# Antibody variants against a PepSY domain-containing protein

The target was a PepSY domain-containing protein from Chloroflexota.

Target sequence: MSELDPQYISKAKETVHEKFPEMAGTEPTVSTRKAHSKGGAGIETLYVLTFQADISLQDGGRLMRAVRVTMDQTGEIIKIISSK

Starting antibody Fv, numbered sequentially along each chain: VH: QVQLQESGPGLVAPSQSLSITCTVSGFDLDLKAINWVRQPPGKGLEWLGMILNRRYKRYNSALKSRLSISKDNSKSQVFLKMNSLHTDDTARYYCARERRAALDYWGQGTTLTVSS VL: DIVLTQSPASLSASVGETVTITCRASGNIGKYLAWYQQKQGKSPQLLVYYADNLADGVPSRFSGSGSGTQYSLKINSLQPDDFGSYYCQHAYNFPYTFGGGTKLEIK

Computed backbone of the complex, before any changes:
Amino acid sequence: MSELDPQYISKAKETVHEKFPEMAGTEPTVSTRKAHSKGGAGIETLYVLTFQADISLQDGGRLMRAVRVTMDQTGEIIKIISSK
Amino acid sequence: QVQLQESGPGLVAPSQSLSITCTVSGFDLDLKAINWVRQPPGKGLEWLGMILNRRYKRYNSALKSRLSISKDNSKSQVFLKMNSLHTDDTARYYCARERRAALDYWGQGTTLTVSS
Amino acid sequence: DIVLTQSPASLSASVGETVTITCRASGNIGKYLAWYQQKQGKSPQLLVYYADNLADGVPSRFSGSGSGTQYSLKINSLQPDDFGSYYCQHAYNFPYTFGGGTKLEIK
């Protein structure tokens, strides 16, 4: 399992755009981590898709926003975490 | 306890429209895809479509011109609508939760009869 | 659309026997294959997900296997409660499709 199926990147993008309109047009960076699978044999790969955008503030400043989507190898979205 | 329950009209005339509601409990509908499946009497299972959110919906290729799926997370409900009914649409209609690329919980189903 | 061909369409077996049901996909589905049991008059119940993982509460005498286009469900030590219909279903891409089913009858 070397890469996440592109259809799951698309699934994550559509879900993030629906929940976080400020992330429209962003592309995720994909990272992986391993976890022990309780229901299967051995180690399960989890995918973390990170979306980032710089938001321009009214006073001329800026704010970095990030949204992280965790998916399993079946393409299920396990959780979504946003940072400020 | 995860539960899904379908409710629908039971008997509908040809050319009319179908509306079925899937009410869920025991889990948060947010981030969970709900699939619709039907089964004609004495026959196999046919996938109709799915919804994850307003931007991520998919439909059976042969039926997509007649199908619409929507959901209301605040009411824990998913809705199936089908237009231009034919007698061939007579079936038991199920909603099911998708997890790990499989349908892990199913409702009991509701029967639709399309008859003049 | 991916077509799933189940075989056999029906079979009879005795309690205690081991049976195997197969599901052939018209294209590679990457282990995105589930198995369901449907008893007469009841809703389907998930047995196996992702080709070879048992769903919670499913007896260990059931097992799934396969990859690519060829998948199998094996039932060891058949019990009276195992009769009914069995369906495979893929979730590789859209649309999802089901196999035609296998009716298992106990002699």

All structures and binding outcomes described here came from computed predictions, and none was measured.

## Round 1: VH Arg55His/Arg100Pro and VL Tyr49Met/Tyr92Arg

VH Arg55His/Arg100Pro with VL Tyr49Met/Tyr92Arg was predicted to impair binding severely relative to the start. VH Arg55 had lain against target Glu14, His17 and Glu18, forming a salt bridge with Glu14 that a shorter, mostly neutral histidine would struggle to keep. Proline may also have disturbed the backbone hydrogen bond from VH Arg100 to target Glu76. The variant could not be placed reliably, and the starting antibody remained the working design.

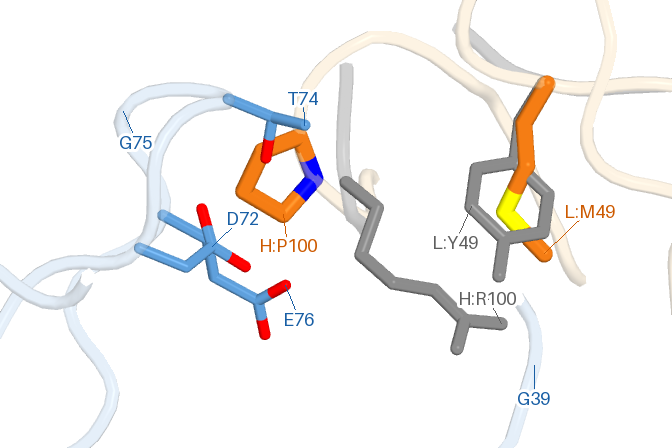
VH Arg100Pro and VL Tyr49Met are overlaid on the earlier pose, with old side chains gray, new ones orange, and target Gly39, Asp72, Thr74, Gly75 and Glu76 blue. Throughout, dashed lines are the polar contacts of just the one model drawn; a bond that most other predictions lack is treated as absent in the text.

## Round 2: VH Arg54Met/Arg55Gln

The calculation strongly disfavored VH Arg54Met/Arg55Gln. The arginines had formed salt bridges with target Glu18 and Glu14, respectively. Removing both positive charges opposite this acidic helix face plausibly explained the loss, though no dependable complex emerged to confirm it.

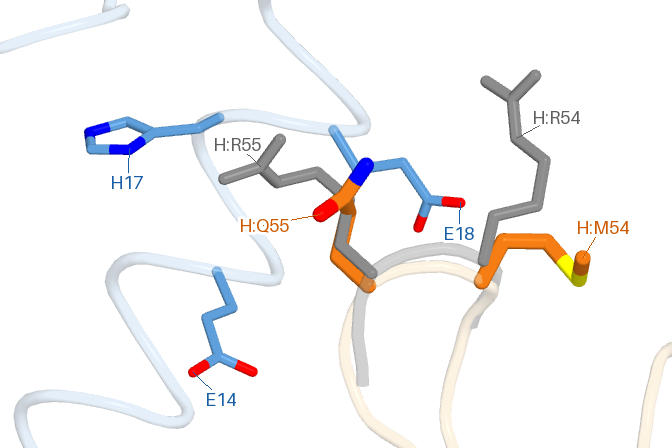
VH Arg54Met/Arg55Gln is shown with target Glu14, His17 and Glu18.

## Round 3: VH Tyr56Asp/Arg99Gly/Arg100Asn and VL Tyr92Gln

VH Tyr56Asp/Arg99Gly/Arg100Asn with VL Tyr92Gln ranked far lower. The changes removed the VH Tyr56 ring, which had rested on target Lys11 and Glu14, and the VH Arg99 charge, which had paired with target Glu76. Either loss could have mattered, but the new binding geometry was uncertain.

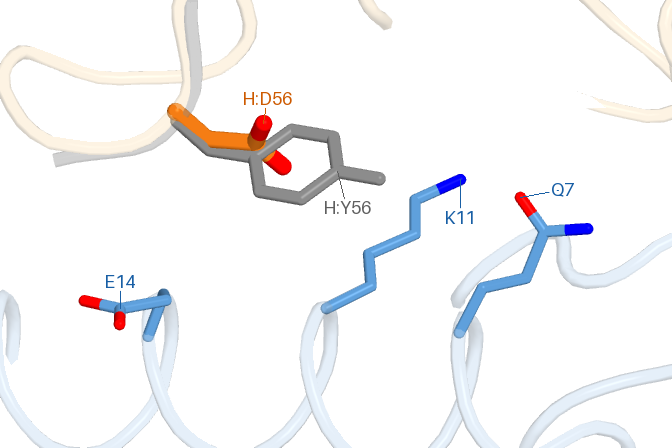
VH Tyr56Asp is overlaid on the earlier pose beside target Gln7, Lys11 and Glu14.

## Round 4: VH Arg54Gly/Ala101Thr

VH Arg54Gly/Ala101Thr was predicted to improve binding and became the working design. VH Gly54 exchanged the salt bridge to target Glu18 for a backbone hydrogen bond, perhaps aided by glycine's conformational freedom. The larger VH Thr101 settled against target Thr74, which alanine had only grazed.

Elsewhere, VH Lys32 gained a salt bridge with target Glu76, while VL Tyr32 lost its packing against target Thr74 and its hydrogen bond to the target Gln73 backbone. Neither change could be credited alone.

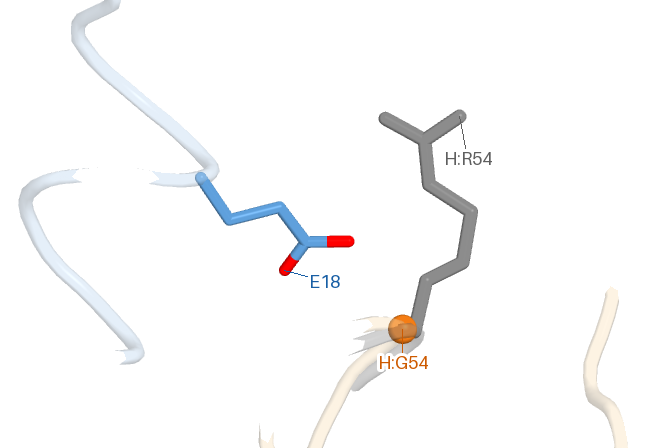
VH Arg54Gly is shown beside target Glu18.

## Round 5: VH Thr101Ala and VL Asp52Ser

Combining VH Thr101Ala with VL Asp52Ser was expected to hurt binding and was not kept. Alanine again scarcely reached target Thr74, although VL Tyr32 recovered its earlier contacts. Since VL position 52 had no lasting target contact in either form, the lost threonine packing was the likelier cause.

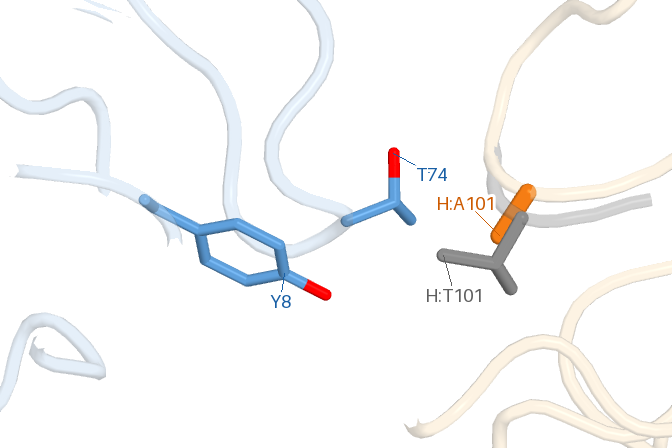
VH Thr101Ala appears with target Tyr8 and Thr74.

## Round 6: VH Leu52Phe and VL Tyr32Phe

VH Leu52Phe with VL Tyr32Phe ranked far below the working design. VH Leu52 had packed against target Lys11, and VL Tyr32 against target Tyr8. A bulky ring may have crowded the first site, or the missing hydroxyl may have mattered at the second. Without a trustworthy pose, both explanations stayed open.

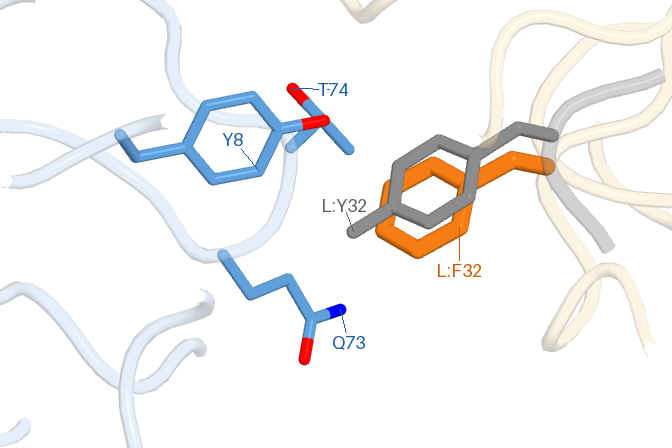
VL Tyr32Phe is drawn with target Tyr8, Gln73 and Thr74.

## Round 7: VH Asp30Asn/Leu52Ile/Arg55Glu/Tyr56Ser

A large loss of binding was predicted for VH Asp30Asn/Leu52Ile/Arg55Glu/Tyr56Ser. VH Asp30 had formed a salt bridge with target Lys19, which neutral asparagine could not reproduce. VH Glu55 would have faced like charges on target Glu14 and Glu18, and VH Ser56 lacked the ring that had covered target Lys11. These were inferences from the old contacts, as the variant's placement was unresolved.

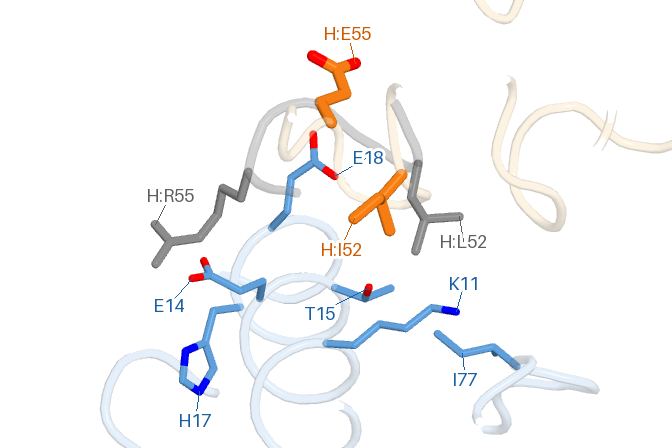
VH Leu52Ile/Arg55Glu is overlaid on the earlier pose with target Lys11, Glu14, Thr15, His17, Glu18 and Ile77.

## Round 8: VH Arg100Tyr/Thr101His

VH Arg100Tyr/Thr101His was disfavored by the calculation. VH Tyr100 kept the backbone hydrogen bond to target Glu76 and added packing there. VH His101 lay against target Tyr8 and Thr74, hydrogen bonding to the former and to the backbone of the latter. However, VH Arg99 lost its salt bridge with target Glu76, which may have outweighed these gains.

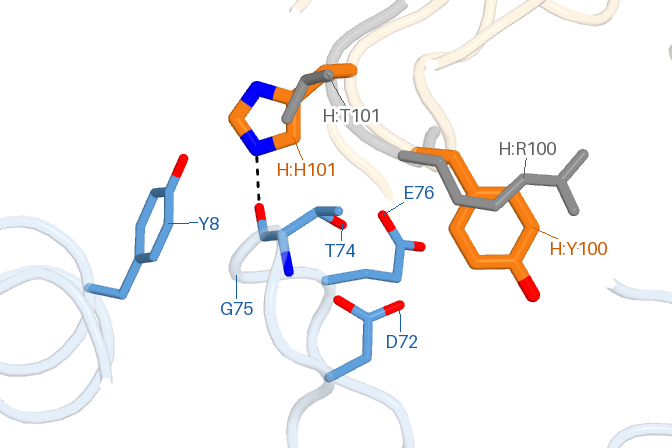
VH Arg100Tyr/Thr101His appears with target Tyr8, Asp72, Thr74, Gly75 and Glu76.

## Round 9: VH Asn53Leu/Arg100Asn

VH Asn53Leu/Arg100Asn was expected to hurt binding greatly and gave no reliable complex. VH Asn53 had hydrogen bonded to target Thr15 while resting on Glu18, and leucine, though similar in size, has no polar group for that bond. VH Arg100 had bonded through backbone, so the cost of replacing its side chain was less clear.

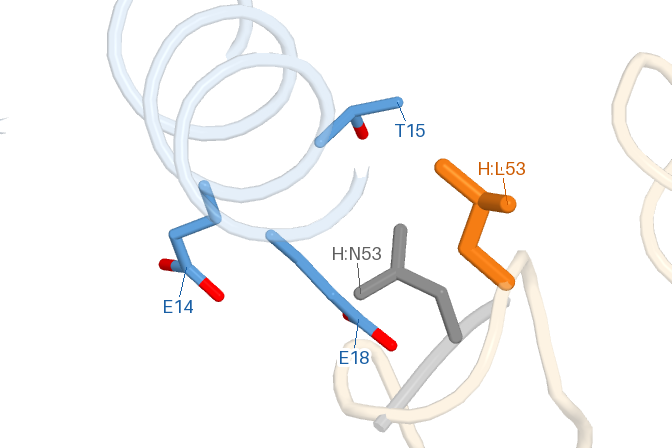
VH Asn53Leu is shown with target Glu14, Thr15 and Glu18.

## Round 10: VH Asn53Arg/Tyr56Phe

With VH Asn53Arg/Tyr56Phe, the design ranked much lower. Arginine may have been too long for the site beside target Thr15 and Glu18. Phenylalanine retained the ring that had met target Lys11 and Glu14, but the pose was uncertain and a role for the lost hydroxyl could not be excluded.

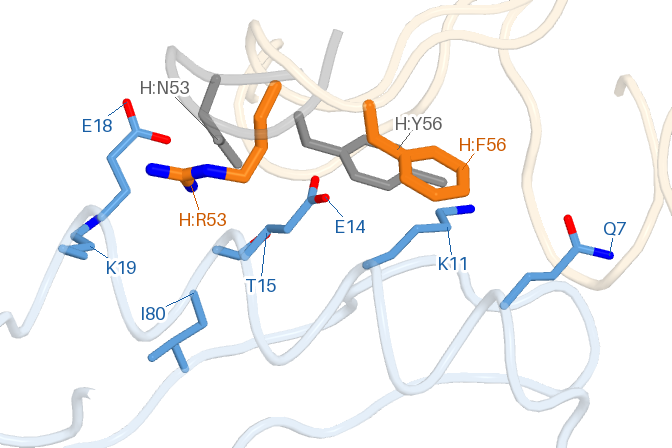
VH Asn53Arg/Tyr56Phe is drawn with target Gln7, Lys11, Glu14, Thr15, Glu18, Lys19 and Ile80.

## Round 11: VH Tyr56Asp and VL Ala91Lys

VH Tyr56Asp with VL Ala91Lys was predicted to impair binding sharply. Aspartate would have replaced aromatic packing with a negative charge near target Glu14. Lysine added length and charge where VL Ala91 had only brushed target Tyr8. No convincing arrangement was found, and the two effects could not be separated.

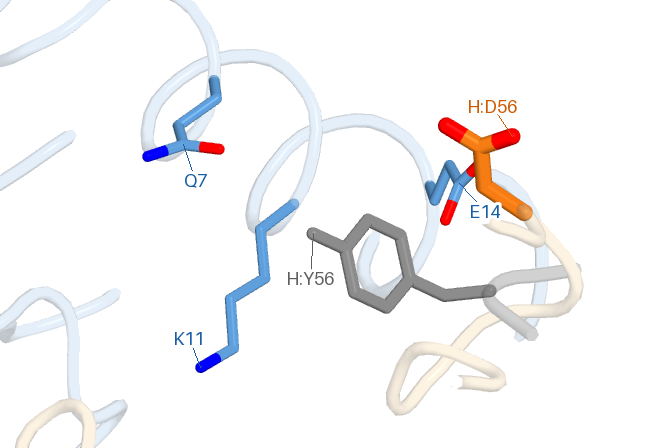
VH Tyr56Asp appears beside target Gln7, Lys11 and Glu14.

## Round 12: VH Asn53Gly/Arg99Ile/Arg100Ile and VL Tyr92Asp

The calculation heavily disfavored VH Asn53Gly/Arg99Ile/Arg100Ile with VL Tyr92Asp and left its orientation in doubt. Glycine removed the side chain that had engaged target Thr15, while the isoleucines offered no charge to target Glu76. Polar recognition probably suffered at both the target's helix and its loop.

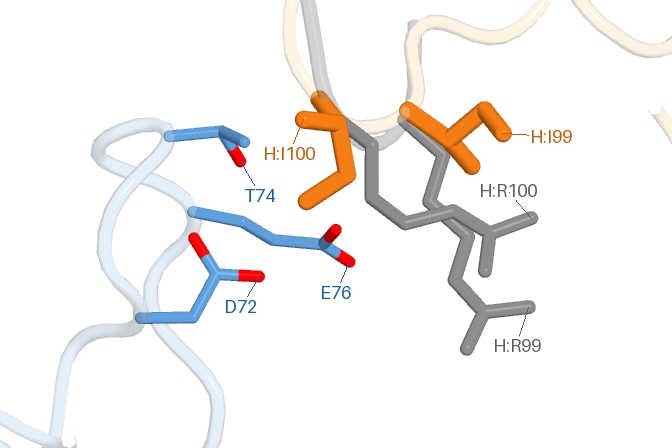
VH Arg99Ile/Arg100Ile is overlaid on the earlier pose with target Asp72, Thr74 and Glu76.

## Round 13: VH Asn53Thr/Arg100Val and VL Tyr50Phe/Tyr92Glu

VH Asn53Thr/Arg100Val with VL Tyr50Phe/Tyr92Glu ranked far lower and lacked a credible pose. Threonine can hydrogen bond but may have been too short to reach target Thr15. The backbone bonds of VH Arg100 to target Glu76 and VL Tyr92 to target Gln7 might also have shifted. VL Tyr50 had only skimmed target Thr74.

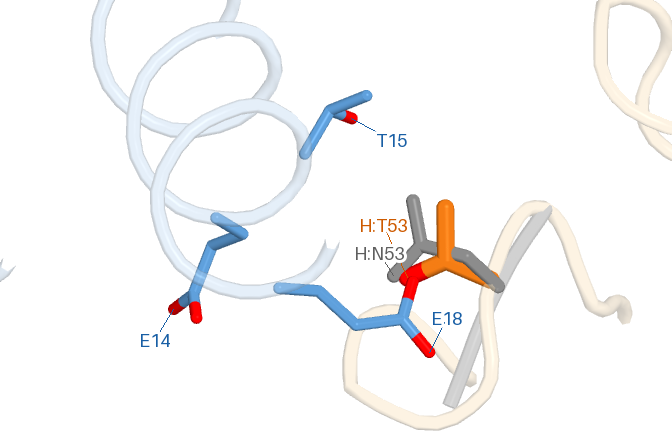
VH Asn53Thr is overlaid on the earlier pose beside target Glu14, Thr15 and Glu18.

## Round 14: VH Ala33Ser and VL Tyr32Lys/Ala91Met/Asn93Ser

VH Ala33Ser with VL Tyr32Lys/Ala91Met/Asn93Ser was expected to help binding and was carried into the working design. Where VL Tyr32 had simply leaned on target Tyr8, lysine hydrogen bonded to it and formed a salt bridge with target Asp5, interactions suited to an amino group on a flexible chain.

VH Ser33 lightly touched target Lys11, VL Met91 stayed marginal at target Tyr8, and VL Ser93 lost a faint contact with target Gln7. The lysine was therefore the most plausible contributor, although it was never tested alone.

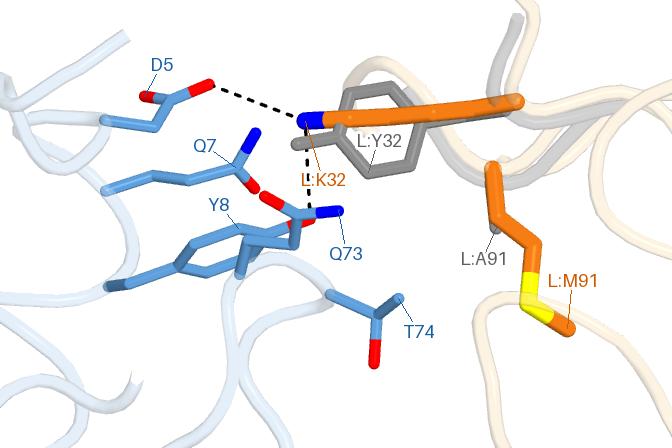
VL Tyr32Lys/Ala91Met is shown with target Asp5, Gln7, Tyr8, Gln73 and Thr74.

## Round 15: VH Leu52Ser/Tyr56Trp/Thr101Lys and VL Phe94Ser

VH Leu52Ser/Tyr56Trp/Thr101Lys with VL Phe94Ser was strongly disfavored by the calculation. Serine offered less nonpolar surface to target Lys11 than leucine had. Tryptophan and lysine may have been too large for the sites at target Lys11 and Glu14 and at target Thr74, respectively, but the modelled complex was too uncertain to tell.

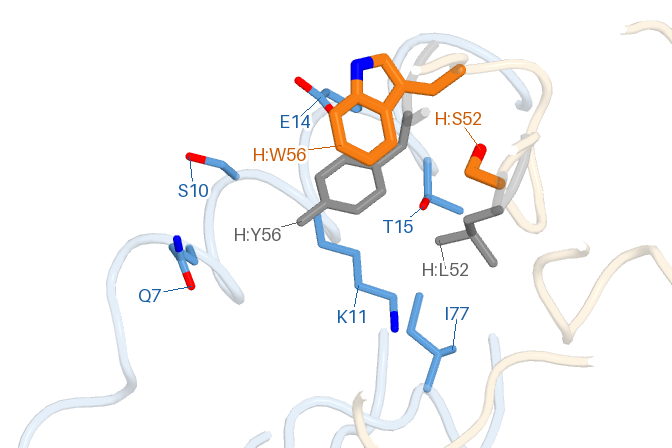
VH Leu52Ser/Tyr56Trp appears with target Gln7, Ser10, Lys11, Glu14, Thr15 and Ile77.

## Round 16: VH Arg55His/Tyr56Ala

Binding was predicted to suffer greatly from VH Arg55His/Tyr56Ala. Together the original residues had covered target Lys11, Glu14, His17 and Glu18. Shortening both presumably removed much of this packing along with the salt bridge to target Glu14, and no well-defined pose remained.

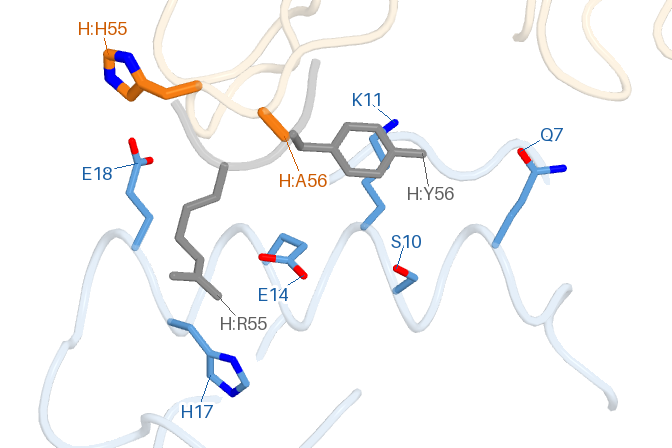
VH Arg55His/Tyr56Ala is overlaid on the earlier pose with target Gln7, Ser10, Lys11, Glu14, His17 and Glu18.

## The final design: VH Ala33Ser/Arg54Gly/Ala101Thr and VL Tyr32Lys/Ala91Met/Asn93Ser

The best design combined the changes from rounds 4 and 14. It ranked far higher than the start, and its interface was predicted with moderate confidence.

Final sequence: VH: QVQLQESGPGLVAPSQSLSITCTVSGFDLDLKSINWVRQPPGKGLEWLGMILNGRYKRYNSALKSRLSISKDNSKSQVFLKMNSLHTDDTARYYCARERRTALDYWGQGTTLTVSS VL: DIVLTQSPASLSASVGETVTITCRASGNIGKKLAWYQQKQGKSPQLLVYYADNLADGVPSRFSGSGSGTQYSLKINSLQPDDFGSYYCQHMYSFPYTFGGGTKLEIK

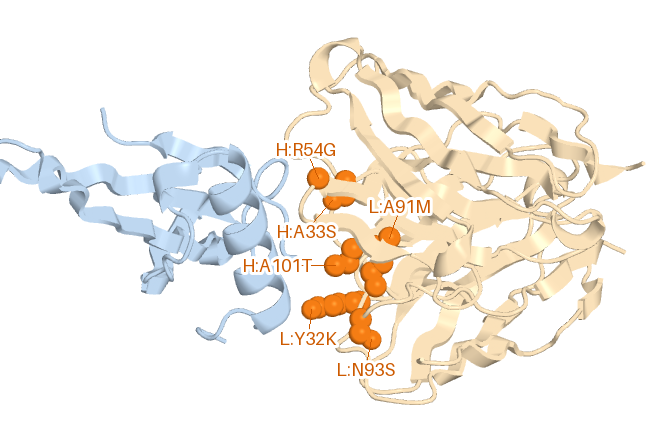
The final complex is shown with the target pale blue, the binder pale orange and side chains differing from the start as orange spheres.

## What this target wants from a binder

Along the target helix, the predictions favored nonpolar VH Leu52 and aromatic VH Tyr56 against Lys11, compact polar VH Asn53 at Thr15, positive VH Arg55 at Glu14, and negative VH Asp30 at Lys19. VH position 54 could do without its charge, with glycine bonding to target Glu18 through backbone.

Elsewhere, the favored design placed hydrophobic VH Leu31 on target Ile77 and Ile80, positive VH Arg99 at target Glu76, modestly sized VH Thr101 on target Thr74, and VL Lys32 within reach of target Asp5 and Tyr8.

The predictions argued against placing acids opposite the target's helical glutamates and against trading the VH Arg99 salt bridge for extra packing. Every variant that altered VH position 52, 53, 55 or 56 ranked far lower. Because changes always came in groups, this supported preserving that patch as a whole more firmly than any single residue within it.